# Shaping a minibinder for UPF0235 protein A2Y07_10815

A glycine, set between a proline and two serines, offers a patch of bare backbone on UPF0235 protein A2Y07_10815 from Planctomycetota. The rest of this target's binding site includes lysine-bearing strands and a loop with two consecutive prolines. The binder is a helical miniprotein of 64 residues.

Target sequence: MGDAVEQAGSDVIINLKIVPGSSKTAISGLLDGRLKIKIAAPPEKGKANECLIDFLAGRLGVKKNDLSVISGQTSPVKQVRACCVTVEKVRQKLGL

Starting binder: NGLLDDEEDLEGSKEFLRKNPKITRVLARYYEREYRAAGGRITPEQERLTREFFAFVRELLKQQ

Structure prediction before any mutation:
């Protein structure tokens, strides 16, 4: 049931595992039903979350305001909510 | 858990610290928290990678 991308009402939830302090920002595949993303930013003062949101906005073709971290603000296991997109589009754009 | 999963993760972390030595303690504290939070529920591979990461951190801090 806990797939990496799931419908939540009119929004899409993306379930993630983040590797901060990485040499590049890139999708690294699936791990335990979460999309694993390397983040080239330190895990401090929201820097990794900011980098994550910038990355996802660019990949999905949405505005940063269309995305929010709704779970795991200080945890590598996170959920990001996206509006104005479909589950199918999100999967396609993220290579799932 | 938030621990390193494979050699690629470990090497990426080492490279990041080489380019950004000022954040060495920040990243080390992050993985210390994640190691504690895992509560012993870690794979042998995660254990090995974590040990190697901290060994690398110790070497970097000696050079400062």
């Amino acid at each position: 049931m806990g797939d990496a991308v799931e419908q939540a009402g009119s929004d899409v939830i993306i379930n993630l595992k983040i590797v901060p302090g990485s040499s590049k920002t890139a999708i690294s595949g699936l791990l335990d039903g979460r999309l694993k993303i390397k983040i080239a930013a330190p895990p401090e003062k929201g820097k990794a979350n900011e980098c994550l949101i910038d990355f996802l906005a660019g990949r999905l073709g949405v505005k940063k305001n269309d995305l929010s971290v709704i779970s795991g603000q200080t945890s590598p296991v996170k959920q990001v909510r996206a509006c104005c997109v479909t589950v199918e589009k999100v999967r396609q754009k993220l290579g799932l | 858990n938030g621990l390193l999963d494979d050699e690629e993760d470990l090497e990426g972390s080492k490279e990041f610290l080489r380019k950004n030595p000022k954040i060495t303690r920040v990243l080390a504290r992050y993985y210390e928290r994640e190691y504690r939070a895992a509560g012993g529920r870690i794979t042998p591979e995660q254990e090995r990678l974590t040990r190697e990461f901290f060994a690398f951190v110790r070497e970097l801090l000696k050079q400062q």

Every structure and every change in binding described here is computed, not measured. Each design makes replacements in the template, meaning the best binder so far.

## 1. Leu3 to His

Leu3, in the binder's opening loop, makes a backbone hydrogen bond with target Lys17. Does Leu3 to His improve predicted binding?

Yes, predicted binding goes up, and His3 enters the template. The histidine only grazes Lys17 in this model, so the contacts do not explain the gain.

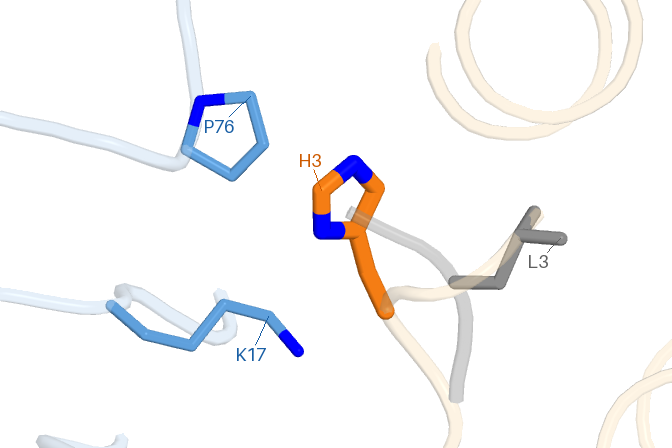
Leu3 to His near target Lys17 and Pro76, with the old side chain gray, the new one orange and target residues blue. Here and below, any dashes link polar atoms that lie close in one sampled model; only those that persist from model to model count as bonds in the text.

## 2. Gly2 to Ala and Glu8 to Val

The binder's loop residue Gly2 brushes target Lys17, while Glu8, in the first helix, lies against target Lys38 and forms a salt bridge with it. Would Gly2 to Ala with Glu8 to Val be expected to raise or lower binding?

Lower it, most likely, and by a lot. The template stays. No reliable bound arrangement emerges; losing the charge pair is a plausible cause, though the alanine could contribute.

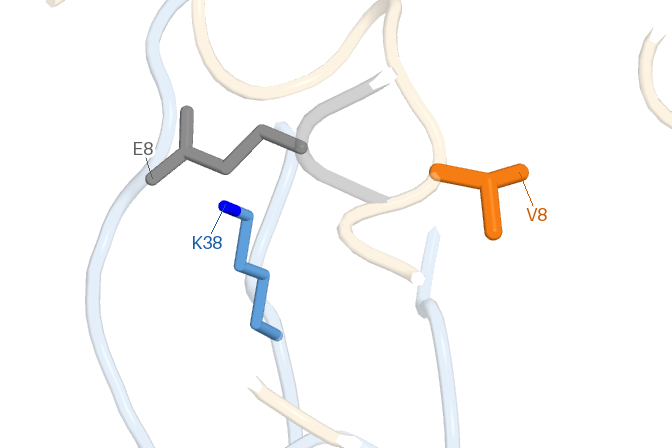
Glu8 to Val beside target Lys38, with the variant laid onto the earlier design's pose.

## 3. Phe16 to Trp

Phe16, in the binder's first helix, rests across two target loops, at Gly21 and Ser22 and at Ala40, Ala41 and Pro42. Should Phe16 to Trp be avoided?

Yes, predicted binding drops sharply, so Phe16 stays. Tryptophan trades Ala40 for target Ser23, and binder Gly12 loses its backbone hydrogen bond to that serine. The larger ring may push the neighboring backbones out of alignment.

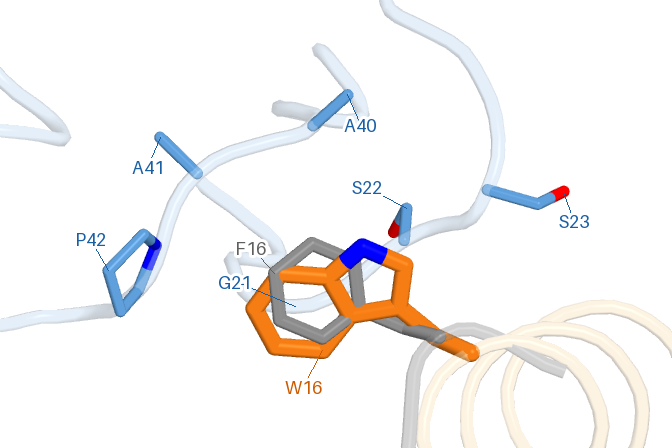
Phe16 to Trp among target Gly21 to Ser23 and Ala40 to Pro42.

## 4. Glu8 to Tyr

Binder Glu8 pairs its negative charge with target Lys38. Does Glu8 to Tyr reduce modelled binding?

Yes, it greatly reduces it in the prediction, and the template is unchanged. The binder cannot be placed with confidence. Since this replacement comes alone, it suggests that position 8 needs an acid facing the lysine, although tyrosine's bulk may also matter.

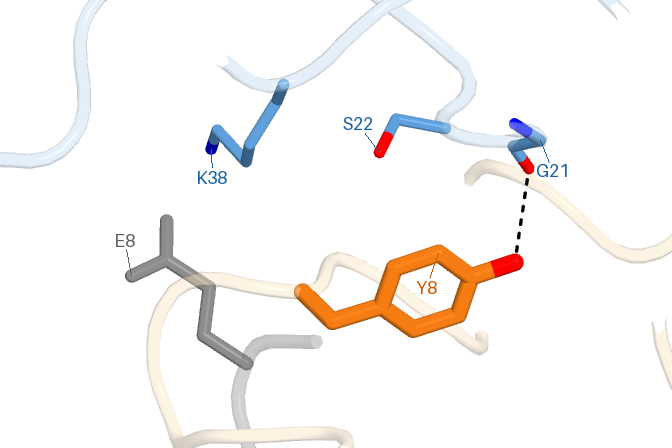
Glu8 to Tyr near target Gly21, Ser22 and Lys38.

## 5. Asn1 to Gln and Glu34 to Gln

In the template, Asn1 at the binder's tip has no consistent partner, and Glu34, in the second helix, leans on target Pro76. Is the variant with Asn1 to Gln and Glu34 to Gln a weaker or stronger predicted partner?

Stronger, it appears from the model, and both replacements carry forward. Gln1 makes a backbone hydrogen bond with target Lys17, while Gln34 keeps the proline contact without a charge. Either change could account for the gain.

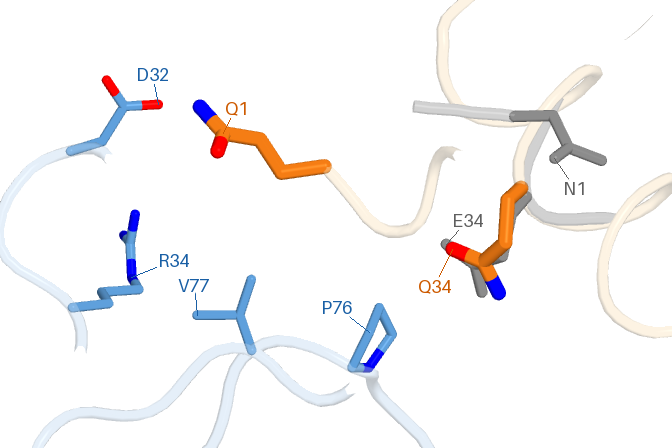
Asn1 to Gln and Glu34 to Gln with target Asp32, Arg34, Pro76 and Val77, the old binder laid onto the new pose.

## 6. Glu8 to Asp and Ile23 to Tyr

Binder Glu8 bridges to target Lys38, and Ile23, in the loop after the first helix, scarcely reaches target Pro42 and Glu44. Do Glu8 to Asp and Ile23 to Tyr make for better predicted binding?

Yes, predicted binding rises, and both join the template. Asp8 preserves the salt bridge. Tyr23 settles against Pro42 and Glu44 and hydrogen bonds to target Lys47. Binder Gln1 also gains target Val77, while Phe16 loses target Ala40. The tyrosine's ring and hydroxyl offer an attractive explanation, but its effect cannot be separated from that of Asp8.

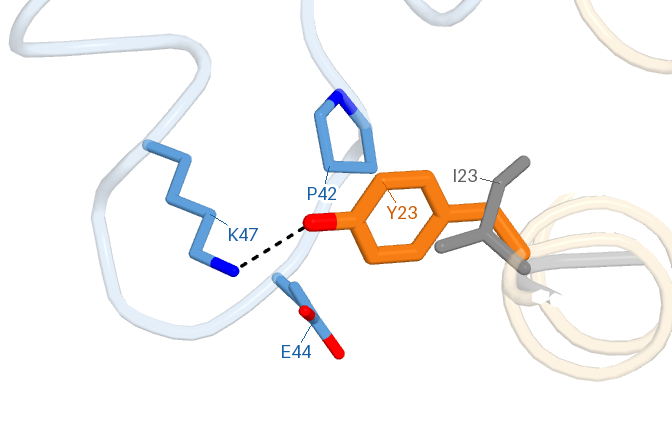
Ile23 to Tyr beside target Pro42, Glu44 and Lys47.

## 7. Asp5 to Tyr

Asp5, in the binder's opening loop, forms salt bridges with target Lys17 and Lys36. Relative to the template, would Asp5 to Tyr be expected to raise or lower binding?

Neither; predicted binding is about the same, and Asp5 stays. Tyrosine lies against target Val19 and Leu31, while binder Gln1 and His3 lose their backbone bonds to Lys17. New hydrophobic contact may offset the lost polar interactions.

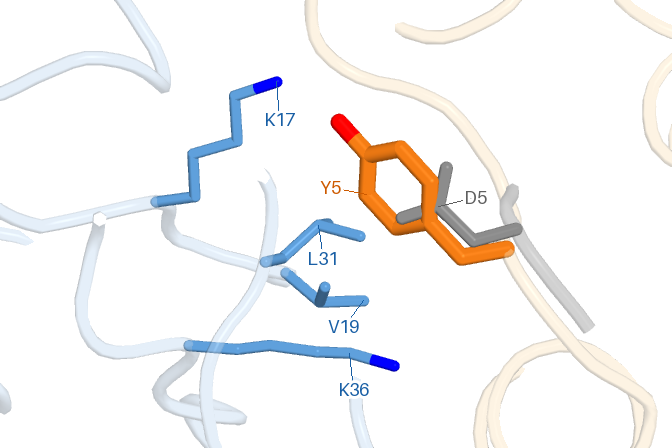
Asp5 to Tyr among target Lys17, Val19, Leu31 and Lys36.

## 8. Gly12 to Tyr

Gly12, in the binder's first helix, shares a backbone-to-backbone hydrogen bond with target Ser23. Should Gly12 to Tyr be avoided?

Not necessarily; it is predicted to be roughly neutral, though it is not adopted. Tyr12 keeps that bond, touches target Ser22, Lys24 and Lys38, and hydrogen bonds to Lys24. Binder Asp9 gains a salt bridge to Lys38. There seems to be room for a ring, but the added contacts bring no evident benefit.

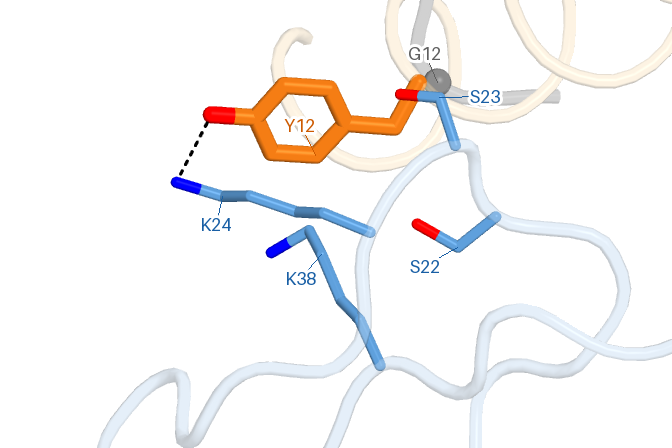
Gly12 to Tyr with target Ser22, Ser23, Lys24 and Lys38.

## 9. Asp6 to Tyr and Leu27 to Gln

The binder's loop residue Asp6 pairs with target Lys36, and Leu27, in the second helix, covers target Gly21 and Pro43. Do Asp6 to Tyr and Leu27 to Gln reduce computed binding?

Yes, computed binding falls, and neither is kept. Tyr6 finds no stable partner, while Gln27 retains Pro43 and hydrogen bonds to the backbone of target Pro20. Nearby contacts shift: binder Asp8 picks up Lys36, but Gln1 and His3 lose their bonds to target Lys17. The missing acid or the more polar position 27 could be responsible.

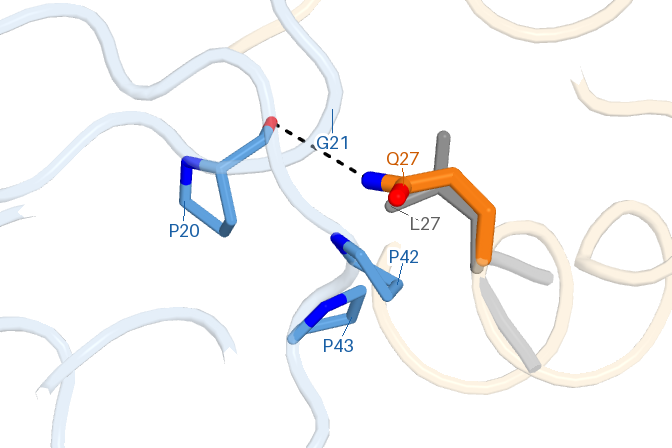
Leu27 to Gln near target Pro20, Gly21, Pro42 and Pro43.

## 10. Asp8 to Gln and Val26 to Met

Binder Asp8 bridges to target Lys38, and Val26, in the second helix, sits against target Pro43 and Glu44. Is the variant with Asp8 to Gln and Val26 to Met modelled as a weaker or stronger partner?

Much weaker, by the prediction, so the template stands. No dependable placement emerges. This echoes the other designs lacking an acid at position 8, although the longer methionine may share the blame.

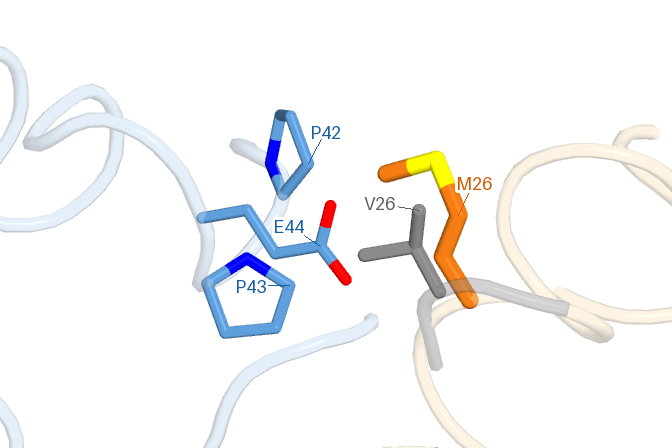
Val26 to Met beside target Pro42, Pro43 and Glu44.

## 11. Asp8 to Glu and Phe16 to Met

Binder Asp8 pairs with target Lys38, while Phe16 spans target Gly21, Ser22, Ala41 and Pro42. Do Asp8 to Glu and Phe16 to Met improve expected binding?

No, this design is expected to bind worse and is set aside. Glu8 keeps the salt bridge, but Met16 misses Ala41, and binder Gln1 loses its bond to target Lys17. A flexible chain may cover these loops less well than a flat ring, though neither replacement is tested alone.

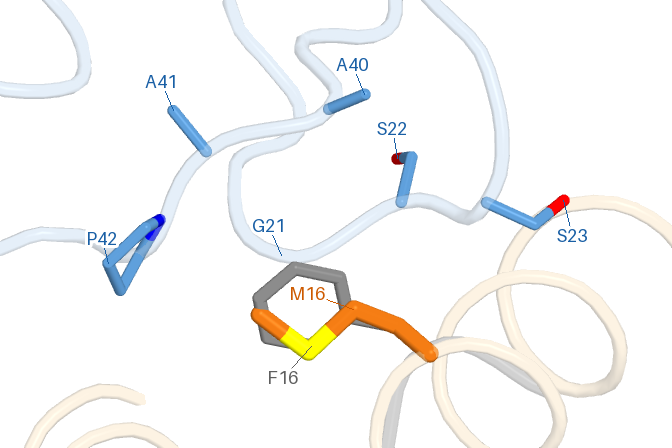
Phe16 to Met among target Gly21 to Ser23 and Ala40 to Pro42.

## 12. His3 to Val and Asp6 to Tyr

In the template's opening loop, His3 now has a backbone hydrogen bond with target Lys17, and Asp6 bridges to target Lys36. Would His3 to Val with Asp6 to Tyr be expected to raise or lower binding?

Lower it, most likely, so both are dropped. Val3 has no lasting contact, and Tyr6 only skims target Leu31 and Lys36. Binder Asp5 gains Leu31, while Asp9 slips off target Val19. Giving up two polar links probably loosens the loop.

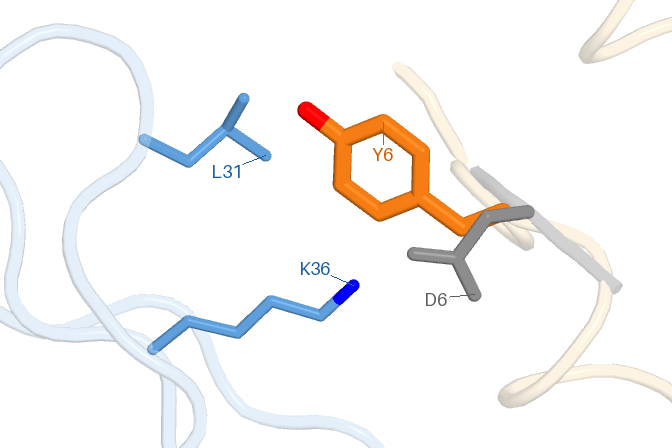
Asp6 to Tyr near target Leu31 and Lys36.

## 13. Glu15 to Lys and Leu27 to Tyr

Glu15, in the binder's first helix, touches target Ser23, and Leu27 rests on target Gly21 and Pro43. Should Glu15 to Lys with Leu27 to Tyr be avoided?

Yes, modelled binding drops steeply, and the template remains. Lys15 has no steady contact. Tyr27 keeps leucine's partners and hydrogen bonds to the target backbone at Pro20 and Gly21. However, binder Gly12 loses its Ser23 bond, and Phe16 loses target Ser22 and Ala41. Either the added bulk or the charge reversal may displace the first helix.

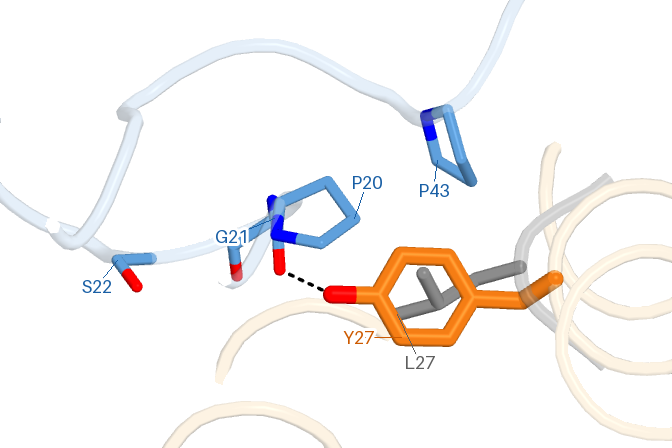
Leu27 to Tyr with target Pro20, Gly21, Ser22 and Pro43.

## 14. Asp9 to Glu

Asp9, in the binder's first helix, touches target Val19 and forms a salt bridge with target Lys36. Does Asp9 to Glu reduce predicted binding?

No, predicted binding holds, though the template keeps Asp9. Glutamate makes both contacts, while binder Asp6 loses its own bridge to Lys36. The extra length seems acceptable when the charge is preserved.

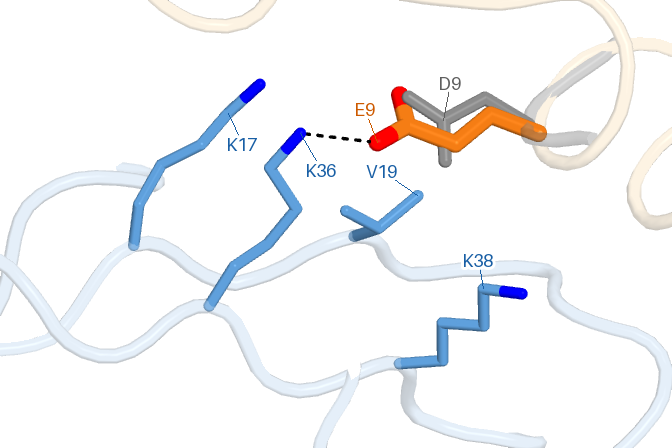
Asp9 to Glu among target Lys17, Val19, Lys36 and Lys38.

## 15. Asp9 to Tyr

Binder Asp9 again starts against target Val19 and Lys36. Is the Asp9 to Tyr variant a weaker or stronger partner in the model?

Far weaker, the prediction suggests, and it is discarded. Tyr9 hydrogen bonds to target Ser28 and Lys36 and lies along Lys36 and Lys38. Yet binder His3 and Asp5 lose their polar links to target Lys17, and Asp6 loses its Lys36 bridge. A bulky, uncharged ring appears to disturb the surrounding network.

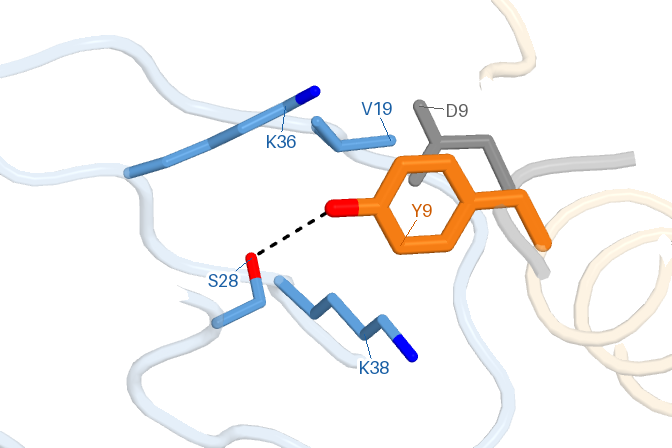
Asp9 to Tyr with target Val19, Ser28, Lys36 and Lys38.

## 16. Asp9 to Pro

Binder Asp9 reaches target Val19 and Lys36 from early in its helix. Does Asp9 to Pro improve computed binding?

No, computed binding is much worse, and Asp9 stays. Proline makes no consistent contact, and binder Gln1 and His3 lose their hold, although Tyr31 gains a hydrogen bond to the backbone of target Pro20. Lacking both a charge and a backbone amide hydrogen, proline removes the salt bridge and may also reshape the helix.

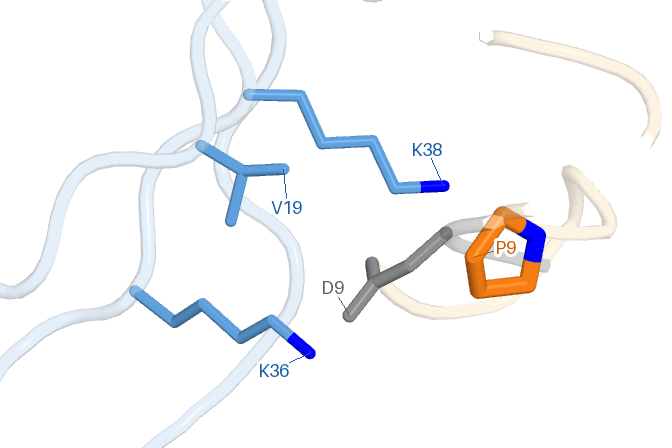
Asp9 to Pro near target Val19, Lys36 and Lys38.

## 17. Asp9 to Asn and Phe16 to Asn

Binder Asp9 meets target Val19 and Lys36, and Phe16 spans the target loops bearing Gly21 and Pro42. Would Asp9 to Asn with Phe16 to Asn be expected to raise or lower binding?

Lower it, most likely, and neither is retained. Asn9 keeps Val19 but exchanges the salt bridge for a hydrogen bond. Asn16 bonds to the Gly21 backbone yet misses target Ala41 and Pro42, and binder Tyr23 loses target Glu44 and Lys47. Both lost charge and lost coverage may count.

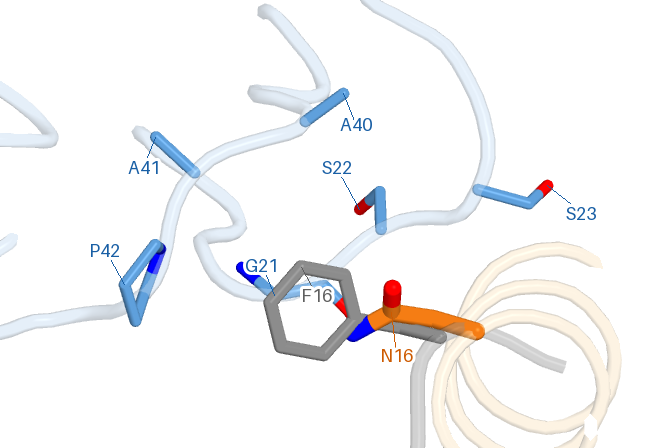
Phe16 to Asn among target Gly21 to Ser23 and Ala40 to Pro42.

## 18. Ser13 to Leu and Phe16 to Tyr

In the binder's first helix, Ser13 just grazes target Gly21, while Phe16 covers target Gly21, Ser22, Ala41 and Pro42. Should Ser13 to Leu with Phe16 to Tyr be avoided?

Yes, predicted binding drops, leaving the template in place. Leu13 presses on Gly21, and Tyr16 keeps all of phenylalanine's partners except Pro42. Binder Tyr30 gains target Pro76, and Tyr31 bonds to the backbone of target Pro20. Crowding near the glycine is possible, but this pair alone cannot locate the cause.

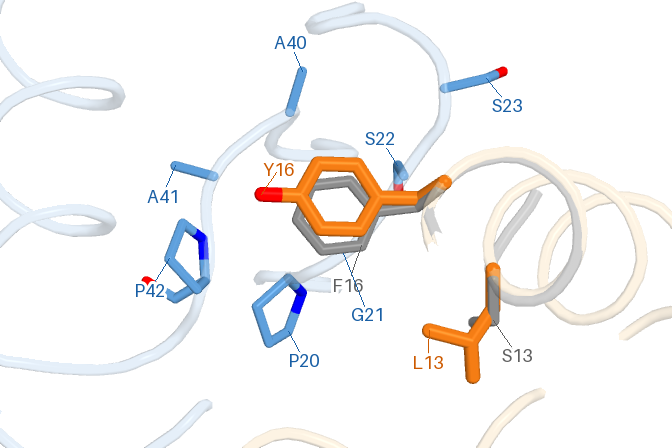
Ser13 to Leu and Phe16 to Tyr with target Pro20 to Ser23 and Ala40 to Pro42.

## 19. Phe16 to Tyr

Binder Phe16 lies across the same two target loops. Does Phe16 to Tyr alone reduce modelled binding?

No, modelled binding holds about level, and the template keeps Phe16. Tyrosine touches target Gly21, Ser22 and Ala41 but not Pro42, and binder Gln1 loses its bond to target Lys17. A similar ring seems sufficient, which points to Leu13, alone or combined with Tyr16, as the previous design's problem.

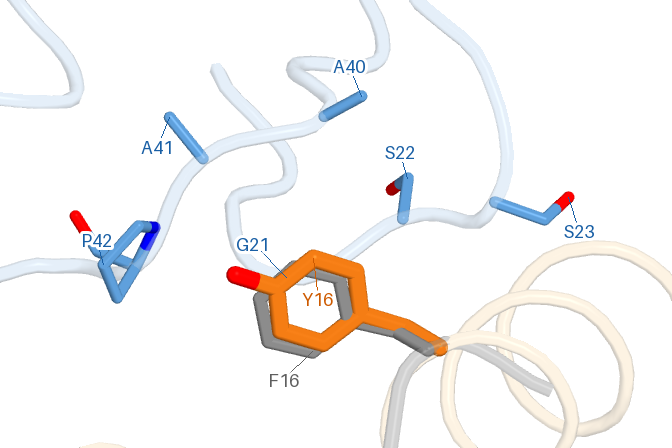
Phe16 to Tyr among target Gly21 to Ser23 and Ala40 to Pro42.

## What does this target want from a binder?

The best binder is design 6, predicted to bind far better than the start and modelled with a confident interface. It carries Asn1 to Gln, Leu3 to His, Glu8 to Asp, Ile23 to Tyr and Glu34 to Gln.

Final binder: QGHLDDEDDLEGSKEFLRKNPKYTRVLARYYERQYRAAGGRITPEQERLTREFFAFVRELLKQQ

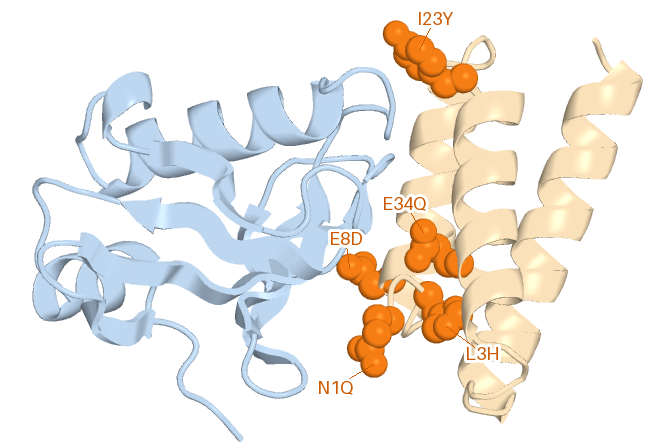
The final complex, with the target pale blue, the binder pale orange and side chains that differ from the start as orange spheres.

The predictions favor acids facing the target's lysines: Asp or Glu at binder position 8 for Lys38, and at position 9 for Lys36. Binder Asp5 and Asp6 extend this network, though position 5 accepts tyrosine. Gln1 and His3 add backbone hydrogen bonds with target Lys17.

Across the target's glycine and proline loops, they favor Phe at binder position 16, with Tyr tolerated, and an intact backbone bond from position 12 to target Ser23. Binder Tyr23, Val26, Leu27, Tyr30 and Gln34 cover the target's prolines, though their separate contributions are untested.

The predictions argue against Trp at binder position 16, removing the acid at 8, and Tyr or Pro at 9. From paired replacements only, they also disfavor Tyr at 6, Leu at 13, Met or Asn at 16, and Gln or Tyr at 27.